Recognition of a DjlA N-terminal domain-containing protein by a helical minibinder

The target is a co-chaperone DjlA N-terminal domain-containing protein from Aerosakkonema; the sequence used may represent a single domain. Its binding site is largely helical and rich in aspartate and glutamate, with uncharged residues lying among the acids.

Target sequence: MSKYDEIFASEVQSEQKLNSEEAVAAIIFAAMFAGKEINDEEMEYLNDILSDTGVFDSYSPEEIQQTLDKITDIYNEEGSGVLFNTAINSISDEFVEIAFEGAVAVVLAEENLPEEEESFVNKLQEALDIPEDVAQEIIDDFVSA

Starting binder: MSPREKRSRRYEAMIKRLVGRSIRLRRRAGLPPGTDELIAFVREKSAAYDLSDEITERLIRYVRRLAAAAEAAAR

Co-folded model of the target and the binder:
């Protein structure tokens, strides 16, 4: 059983709605904190990832922090599955690739079994409805290095 | 892996993601990969994240490899 399985386990949405930018952050957050406790080092890394996506270019650092606080509250109160399911039902088409890239990058940078990584990537691709050729292009960039 | 090495690998992976995305988006728009701009970007981000010179040069080689592949594909 993969530490990522809980992310995909719920069909329940939070009553707290997310906009598309928040959905990107929530998807990457869920991937980052799978199987680990929230901590300052990981939150700093997540903040840097989000700042560099371009999705939050119009956000102040304070607004990004407010977004992360909201996502953290949903995660703590309702779990990663509800957070993730809320996010994939909120995200607009233009941000889907960015969320995929970010979450895959986080997972592939961890020391995971190859089968756990493959399972996560396949389930994320399916949940975000990413075409096979687009997903493979993104994955190939990571692994060719 | 030490905590310092783990942090460095994470930020290296993040920069590689951003480089790859930039080249991919430029290709979709019919634009050249922007190699010089990406090298400058890598140097800026490496400094911001306090990455070693070795990692910075590795990232620059990565930029050149991806840019060359993108130019060959666009011939």
């Amino acid at each position: 059983m993969s530490k990522y399985d809980e992310i995909f386990a719920s069909e329940v949405q939070s009553e707290q709605k997310l906009n598309s930018e928040e959905a990107v952050a929530a998807i990457i957050f869920a991937a980052m904190f799978a199987g680990k406790e929230i901590n300052d080092e990981e939150m700093e890394y997540l903040n840097d990832i989000l700042s560099d996506t371009g999705v939050f270019d119009s956000y102040s650092p304070e607004e990004i922090q407010q977004t992360l606080d909201k996502i953290t509250d949903i995660y703590n109160e309702e779990g990663s599955g509800v957070l993730f399911n809320t996010a994939i039902n909120s995200i607009s088409d233009e941000f889907v690739e960015i969320a995929f890239e970010g979450a895959v990058a986080v997972v592939l940078a961890e020391e995971n079994l190859p089968e756990e990584e493959e399972s996560f990537v396949n389930k994320l691709q399916e949940a975000l409805d990413i075409p096979e050729d687009v997903a493979q292009e993104i994955i190939d960039d990571f692994v060719s290095a | 892996m030490s905590p310092r090495e783990k942090r460095s690998r994470r930020y290296e992976a993040m920069i590689k993601r951003l480089v790859g995305r930039s080249i991919r988006l430029r290709r979709r728009a019919g634009l050249p990969p922007g190699t010089d701009e990406l090298i400058a970007f890598v140097r800026e981000k490496s400094a911001a994240y306090d990455l070693s010179d070795e990692i910075t040069e590795r990232l620059i080689r990565y930029v050149r490899r991806l840019a060359a592949a993108a130019e060959a594909a666009a011939r």

The binder has 75 residues in three helices and meets the target mainly through the first. Each mutant is compared with the parent, meaning the best design up to that point, and all replacements are in the binder. Every structure and outcome here is a model's prediction, untested by experiment.

(1) The grip of the A69K mutant on the target is predicted to tighten greatly. Ala69, in the binder's third helix, has no steady contact, whereas the longer, positively charged lysine forms a salt bridge with target Asp141. That new pairing is the likeliest source of the gain, although the first helix also adjusts, with Ala13 settling against target Ala109 and Phe142. The mutant becomes the parent.

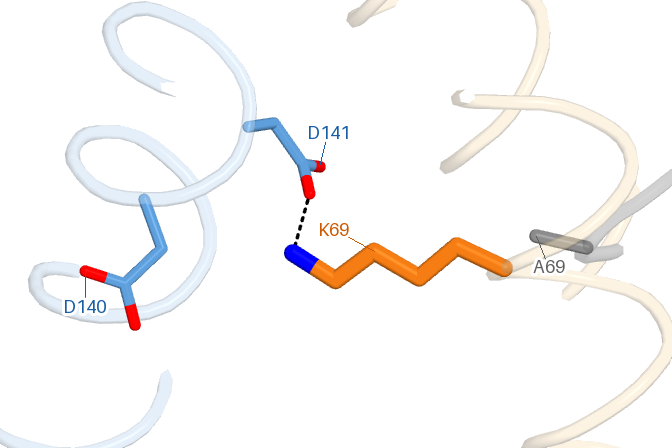
A69K near target Asp140 and Asp141, with the old side chain in gray, the new one in orange and target residues in blue. The close-ups each come from a single predicted structure, whose polar contacts are dashed; only those that persist from model to model count as bonds in the text.

(2) All told, the R27N mutant is predicted to bind much more weakly. Arg27, in the first helix, forms a salt bridge with target Glu137; the short, neutral asparagine makes no lasting contact. Losing a positive charge beside so acidic a surface may matter more than losing that particular bridge. The parent is kept.

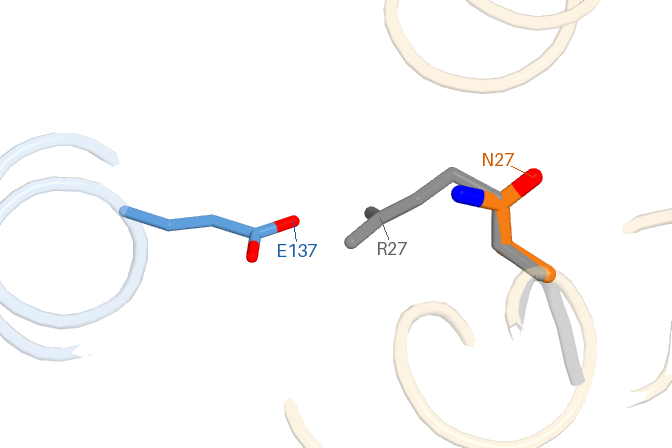
R27N with target Glu137.

(3) For P3K+R21Y, the predicted outcome is a large loss of affinity. Both positions are in the first helix. Pro3 has no steady contact, while Arg21 lies against target Ile98 and pairs with Glu101. The mutant cannot be placed on the target with confidence, so its contacts are unknown. Removal of the arginine is the more plausible cause, but the replacements are not separated, and neither is adopted.

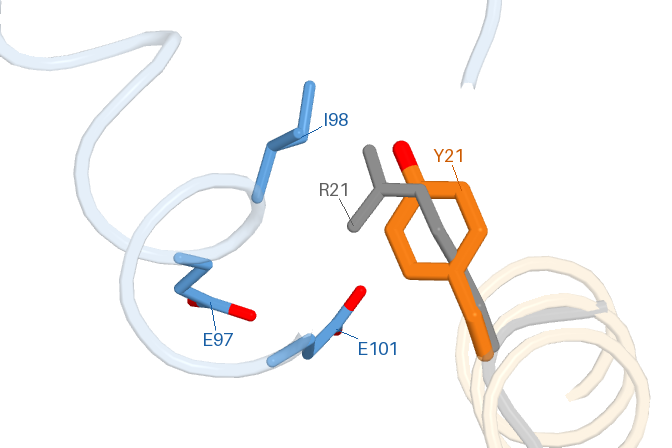
R21Y laid onto the earlier design's pose, with target Glu97, Ile98 and Glu101.

(4) Checked in silico, G20Q+Y49F looks like an upgrade. Gly20, in the first helix, offers the target no side chain; glutamine hydrogen-bonds to the backbone of target Ile138 and rests against Asp141. It also generally suits a helix better than glycine. In the second helix, Phe49 lacks the hydroxyl that bonded to target Asp52 and only grazes that residue and Asp48. The contacts point toward the glutamine, though its share is not isolated. Both replacements pass into the new parent.

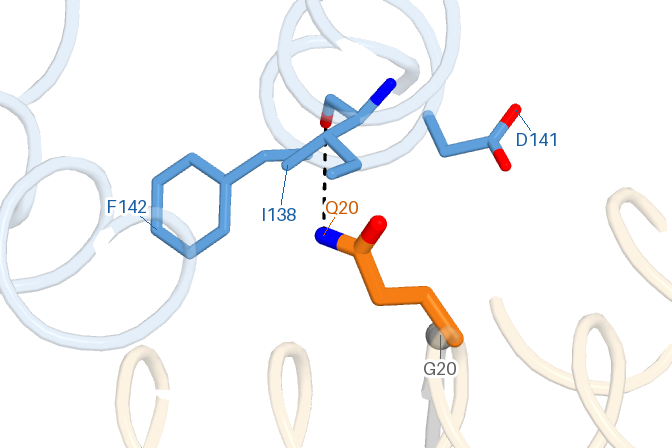
G20Q with target Ile138, Asp141 and Phe142.

(5) The modelled grip of R21K+L66H loosens sharply. Lys21 preserves the salt bridge with target Glu101 but gives up the arginine's contact with Ile98. In the third helix, Leu66 rests on target Asp141, whereas histidine merely brushes Ser144 and Ala145. Binder Ala13 also loses its packing. Preserving the charge at position 21 does not protect this pair, perhaps because nonpolar contact is lost at both positions. The parent stands.

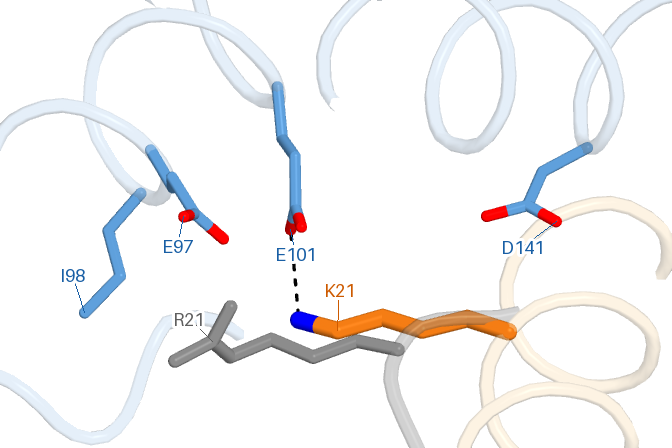
R21K with target Glu97, Ile98, Glu101 and Asp141.

(6) Overall, R17E+R28E is expected to bind more weakly. These first-helix arginines form salt bridges with target Glu101 and Glu97, respectively. Each glutamate puts a negative charge beside the former partner, although Glu17 still lies against Glu101 and Ala105. Repulsion is the natural explanation, and new contacts near the binder's N-terminus apparently fail to offset it. The pair is discarded.

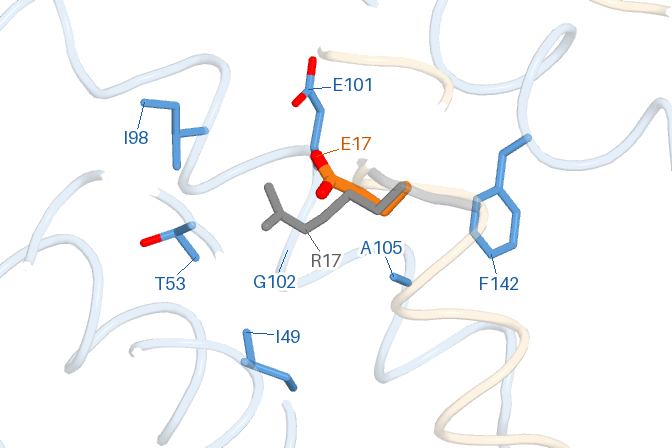
R17E among target Thr53, Ile98, Glu101, Ala105 and Phe142.

(7) For R17F, the prediction is a gain of affinity. The salt bridge with target Glu101 disappears, but the phenyl ring keeps the packing on Glu101 and Ala105 and extends it to Thr53, Ile98 and Gly102. Position 17 thus faces a largely nonpolar patch within the acidic site, and covering it appears to be worth more than the ion pair. Binder Arg10 also gains a bridge to target Glu41. This mutant is the new parent.

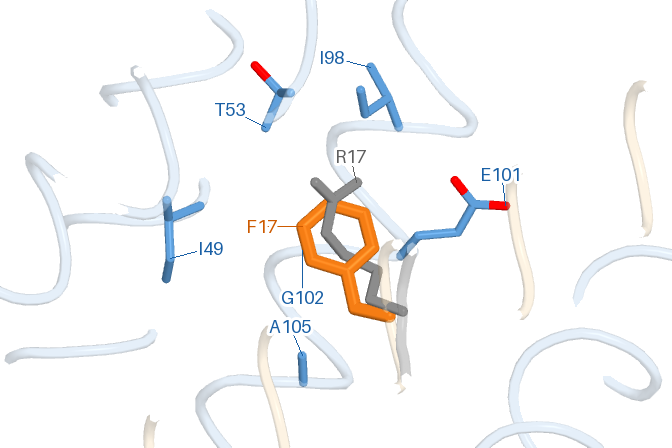
R17F among target Ile49, Thr53, Ile98, Glu101, Gly102 and Ala105.

(8) In silico, K45N+R65V looks about even with the parent. Binder Lys45, in the second helix, pairs with target Asp52, and Arg65, in the third, lies on the terminal Ala145 and hydrogen-bonds to its backbone. The shorter asparagine and valine scarcely reach these partners. The contacts do not explain the tolerance, though exposed polar interactions often contribute little because water competes for them. Neither replacement is retained.

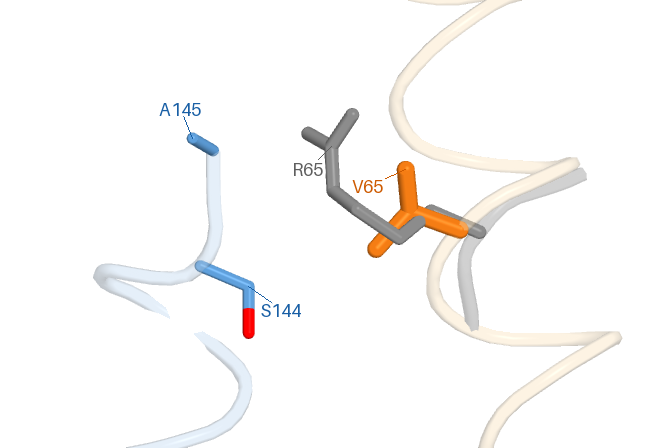
R65V with target Ser144 and Ala145.

(9) The predicted grip of P3I neither tightens nor loosens appreciably. Pro3, at the start of the first helix, only skims target Glu41, and isoleucine has no steady contact at all. The position seems too peripheral for this exchange to matter, which adds to the suspicion that R21Y caused the loss in mutant 3. The parent is unchanged.

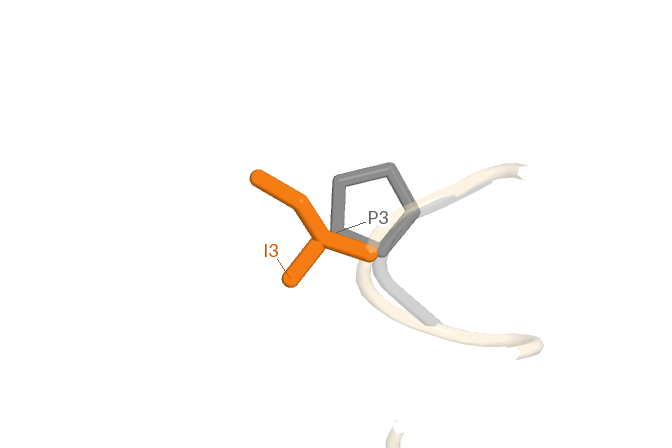
P3I, with no target residue near enough to be drawn.

(10) On balance, L18I is predicted to bind no differently. Leucine and isoleucine at this first-helix position both pack against target Asp52. They have the same volume, and the contact appears indifferent to where the chain branches. Leu18 stays.

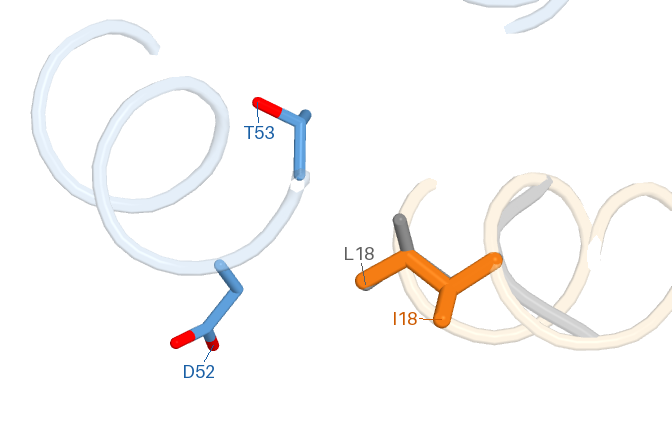
L18I with target Asp52 and Thr53.

(11) For Y11F+R28K, the computed outcome is a large loss of affinity. Tyr11, in the first helix, lies against target Tyr45 and Asp48 and hydrogen-bonds to the latter; phenylalanine keeps only the Tyr45 contact. Lys28 maintains the bridge to target Glu97. Elsewhere, binder Met14 loses its packing on the target's aspartates and Gln20 its hydrogen bond. The missing hydroxyl is the more evident suspect, but the lysine cannot be cleared. Both replacements are dropped.

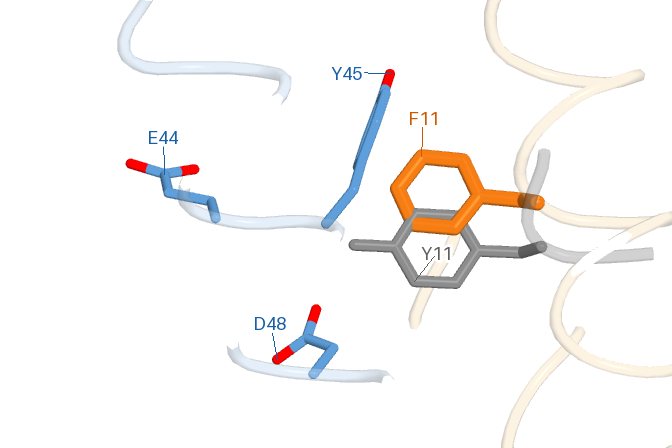
Y11F with target Glu44, Tyr45 and Asp48.

(12) Assessed in silico, F17Y+R27K looks like a downgrade. Tyr17 occupies much the same patch as phenylalanine and adds hydrogen bonds to target Thr53 and the Ile98 backbone. Lys27, however, hardly reaches target Glu137, binder Arg24 loses that partner too, and Gln20 loses its hydrogen bond. Accommodating the hydroxyl may shift the helix or cost more in displaced water than the new bonds repay, though this pair alone cannot assign the cause. The parent is kept.

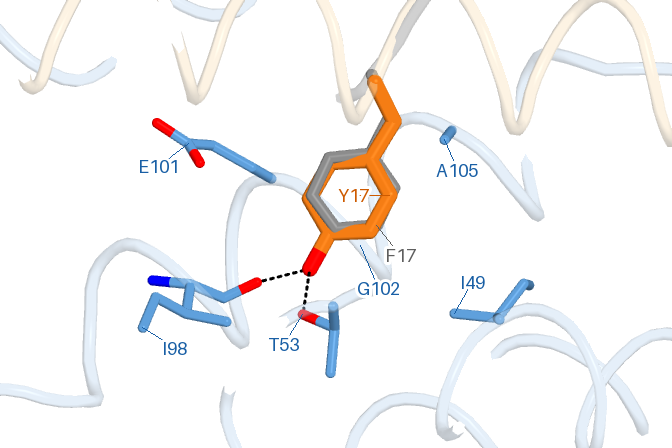
F17Y among target Ile49, Thr53, Ile98, Glu101, Gly102 and Ala105.

(13) The grip of L66I is modelled as essentially unchanged. Isoleucine rests on target Asp141 just as leucine does, suggesting that either medium-sized aliphatic side chain serves at this third-helix position. Leu66 is retained.

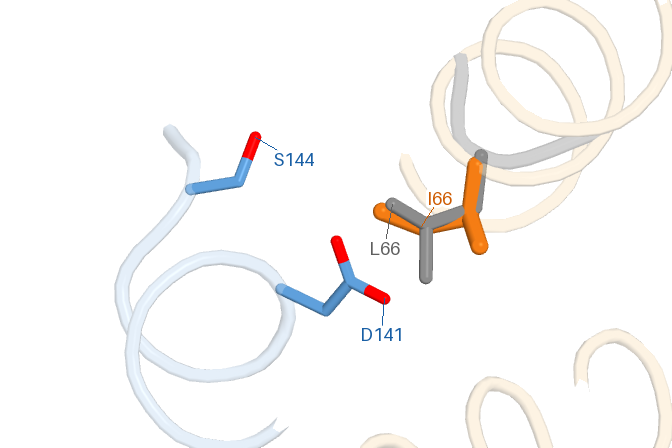
L66I with target Asp141 and Ser144.

(14) Taken together, A13P+M14F is predicted to weaken binding. In the first helix, Ala13 touches target Phe142, while proline meets Ala105 and Ala109 instead. The flexible Met14 spans target Tyr45, Asp48, Ile49 and Asp52; the rigid phenyl ring keeps only Ile49 and Asp52. Proline also lacks the amide hydrogen needed within a helix, so either backbone strain or poorer fit could be responsible. The parent stands.

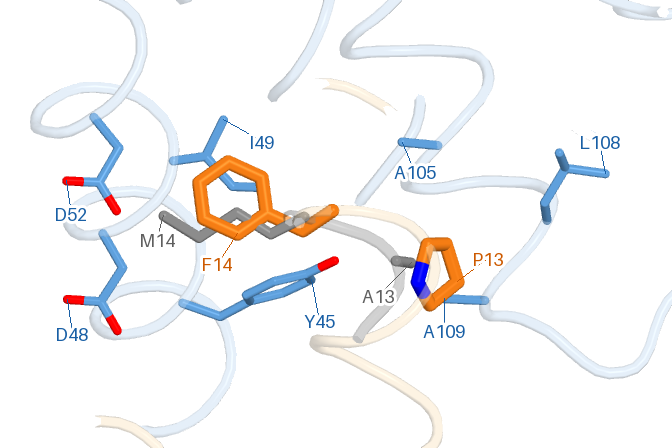
A13P+M14F with target Tyr45, Asp48, Ile49, Asp52, Ala105 and Ala109.

(15) For Y11F+L18F, a loss of affinity is predicted. Phe11 gives up the tyrosine's hydrogen bond and its packing on target Tyr45, keeping only a glancing contact with Asp48. Phe18, despite its bulk, makes less contact with target Asp52 than leucine, and binder Phe17 slips off target Ile98. Both mutants containing Y11F fare poorly, which suggests a role for the hydroxyl without isolating it. The pair is not carried forward.

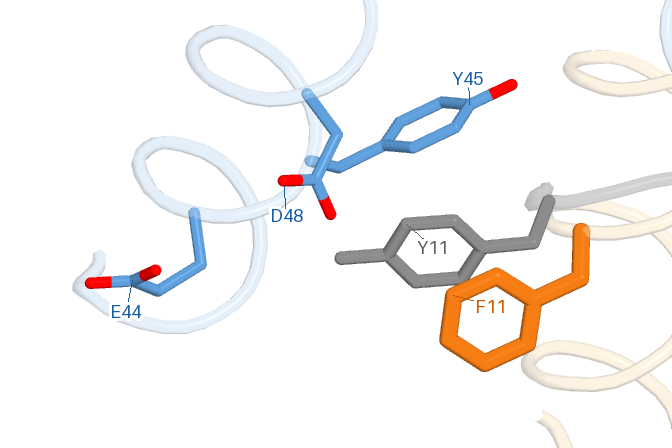
Y11F near target Glu44, Tyr45 and Asp48.

(16) Evaluated in silico, F17M+R24H looks like a draw. Met17 keeps only the Glu101 and Ala105 portion of the target patch. Arg24, in the first helix, forms salt bridges with target Glu101, Glu137 and Asp141; histidine loses these but packs on Glu137, Ile138 and Asp141 and hydrogen-bonds to the last. The contacts would suggest a loss and do not account for the result, although methionine does keep position 17 nonpolar. The parent is unchanged.

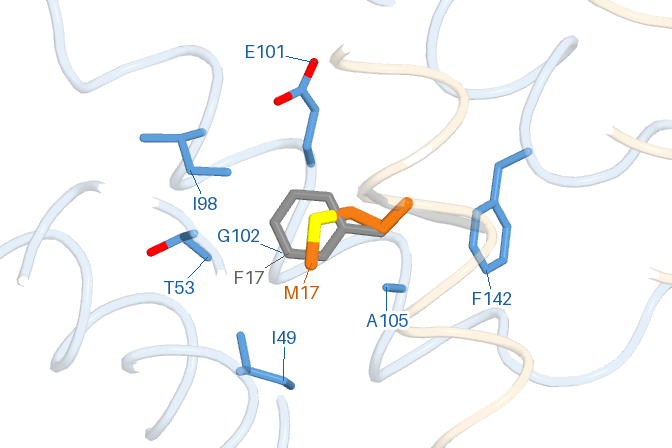
F17M among target Thr53, Ile98, Glu101, Ala105 and Phe142.

(17) The predicted grip of R10K is neither tighter nor looser to any clear degree. Arg10, in the first helix, lies against target Glu41, Glu42 and Tyr45, with a salt bridge to Glu41. Lysine packs less extensively but bridges both glutamates and preserves the contact and backbone hydrogen bond with Tyr45. Either long cation appears adequate, and Arg10 stays.

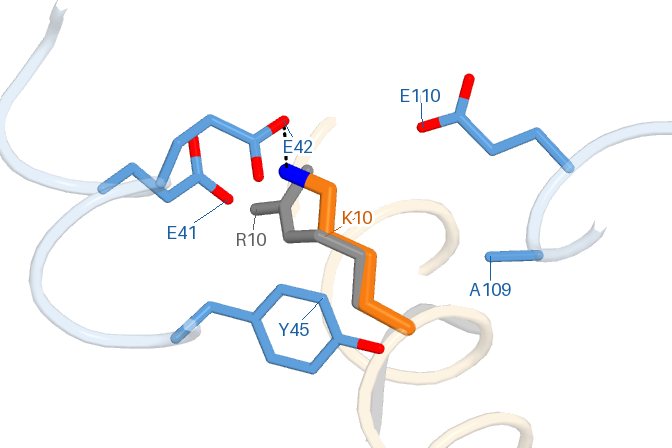
R10K with target Glu41, Glu42 and Tyr45.

(18) All told, R24H+L66F is expected to bind much more weakly. His24 replaces the arginine's salt bridges with hydrogen bonds to target Glu101 and Asp141. Phe66 still rests on Asp141, but binder Ala13 and Arg21 lose packing contacts. Since R24H is tolerated in mutant 16, the bulky ring at position 66, or its combination with histidine, is the likelier cause. Neither replacement is adopted.

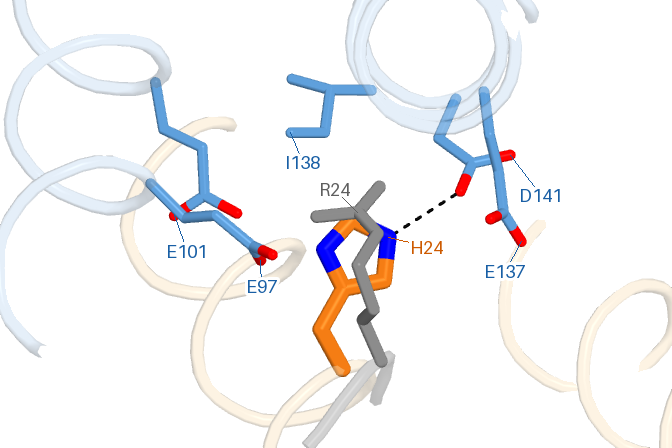
R24H with target Glu97, Glu101, Glu137, Ile138 and Asp141.

(19) For R27K, the prediction is little or no change in affinity. Lysine makes only faint contact with target Glu137, so the arginine's salt bridge appears dispensable. Comparison with the neutral asparagine of mutant 2, made on an earlier parent, suggests that positive charge nearby is what counts. The result also points to F17Y as the main liability in mutant 12. Arg27 is retained.

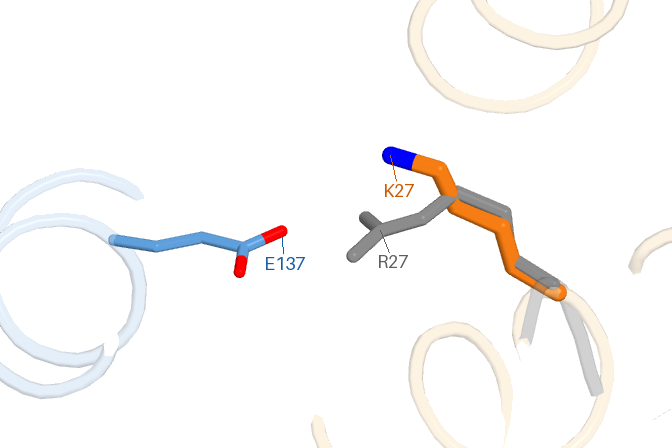
R27K with target Glu137.

The best design is therefore mutant 7, which carries R17F+G20Q+Y49F+A69K. It is predicted to bind far more strongly than the starting design, through a confidently modelled interface.

Final binder: MSPREKRSRRYEAMIKFLVQRSIRLRRRAGLPPGTDELIAFVREKSAAFDLSDEITERLIRYVRRLAAKAEAAAR

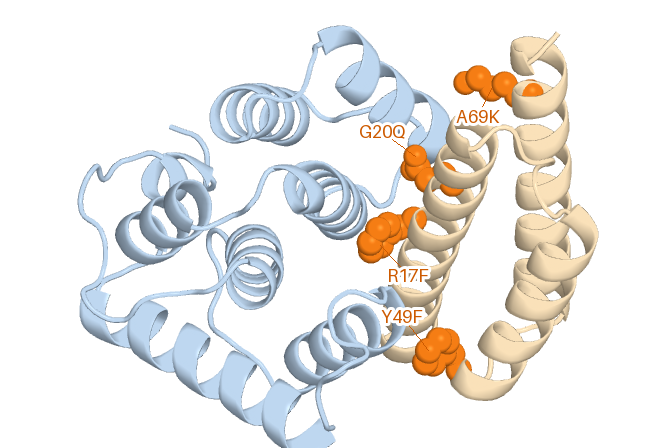
The final complex, with the target in pale blue, the binder in pale orange and side chains that differ from the start as orange spheres.

Against this target, the predictions favor a first helix with a nonpolar center flanked by positive charges. Phenylalanine at binder position 17 covers the patch around target Thr53, Ile98, Gly102 and Ala105. Tyr11 and Met14 lie along target Tyr45 and Asp48, while Gln20 reaches the Ile138 backbone. Cations at binder positions 10, 21, 24, 27 and 28 face the target's acids, and Lys69 adds a favorable bridge to Asp141. Lysine can stand in for arginine at 10 and 27, but arginine is the safer choice at 21, 24 and 28. Leucine or isoleucine suits 18 and 66, while positions 45 and 65 appear tolerant.

The predictions disfavor removing the charge at 27 and placing acids opposite target Glu97 and Glu101. On evidence from paired replacements, they also counsel against losing the hydroxyl at 11, adding one at 17, introducing proline at 13, and putting aromatic rings at 14, 18, 21 or 66.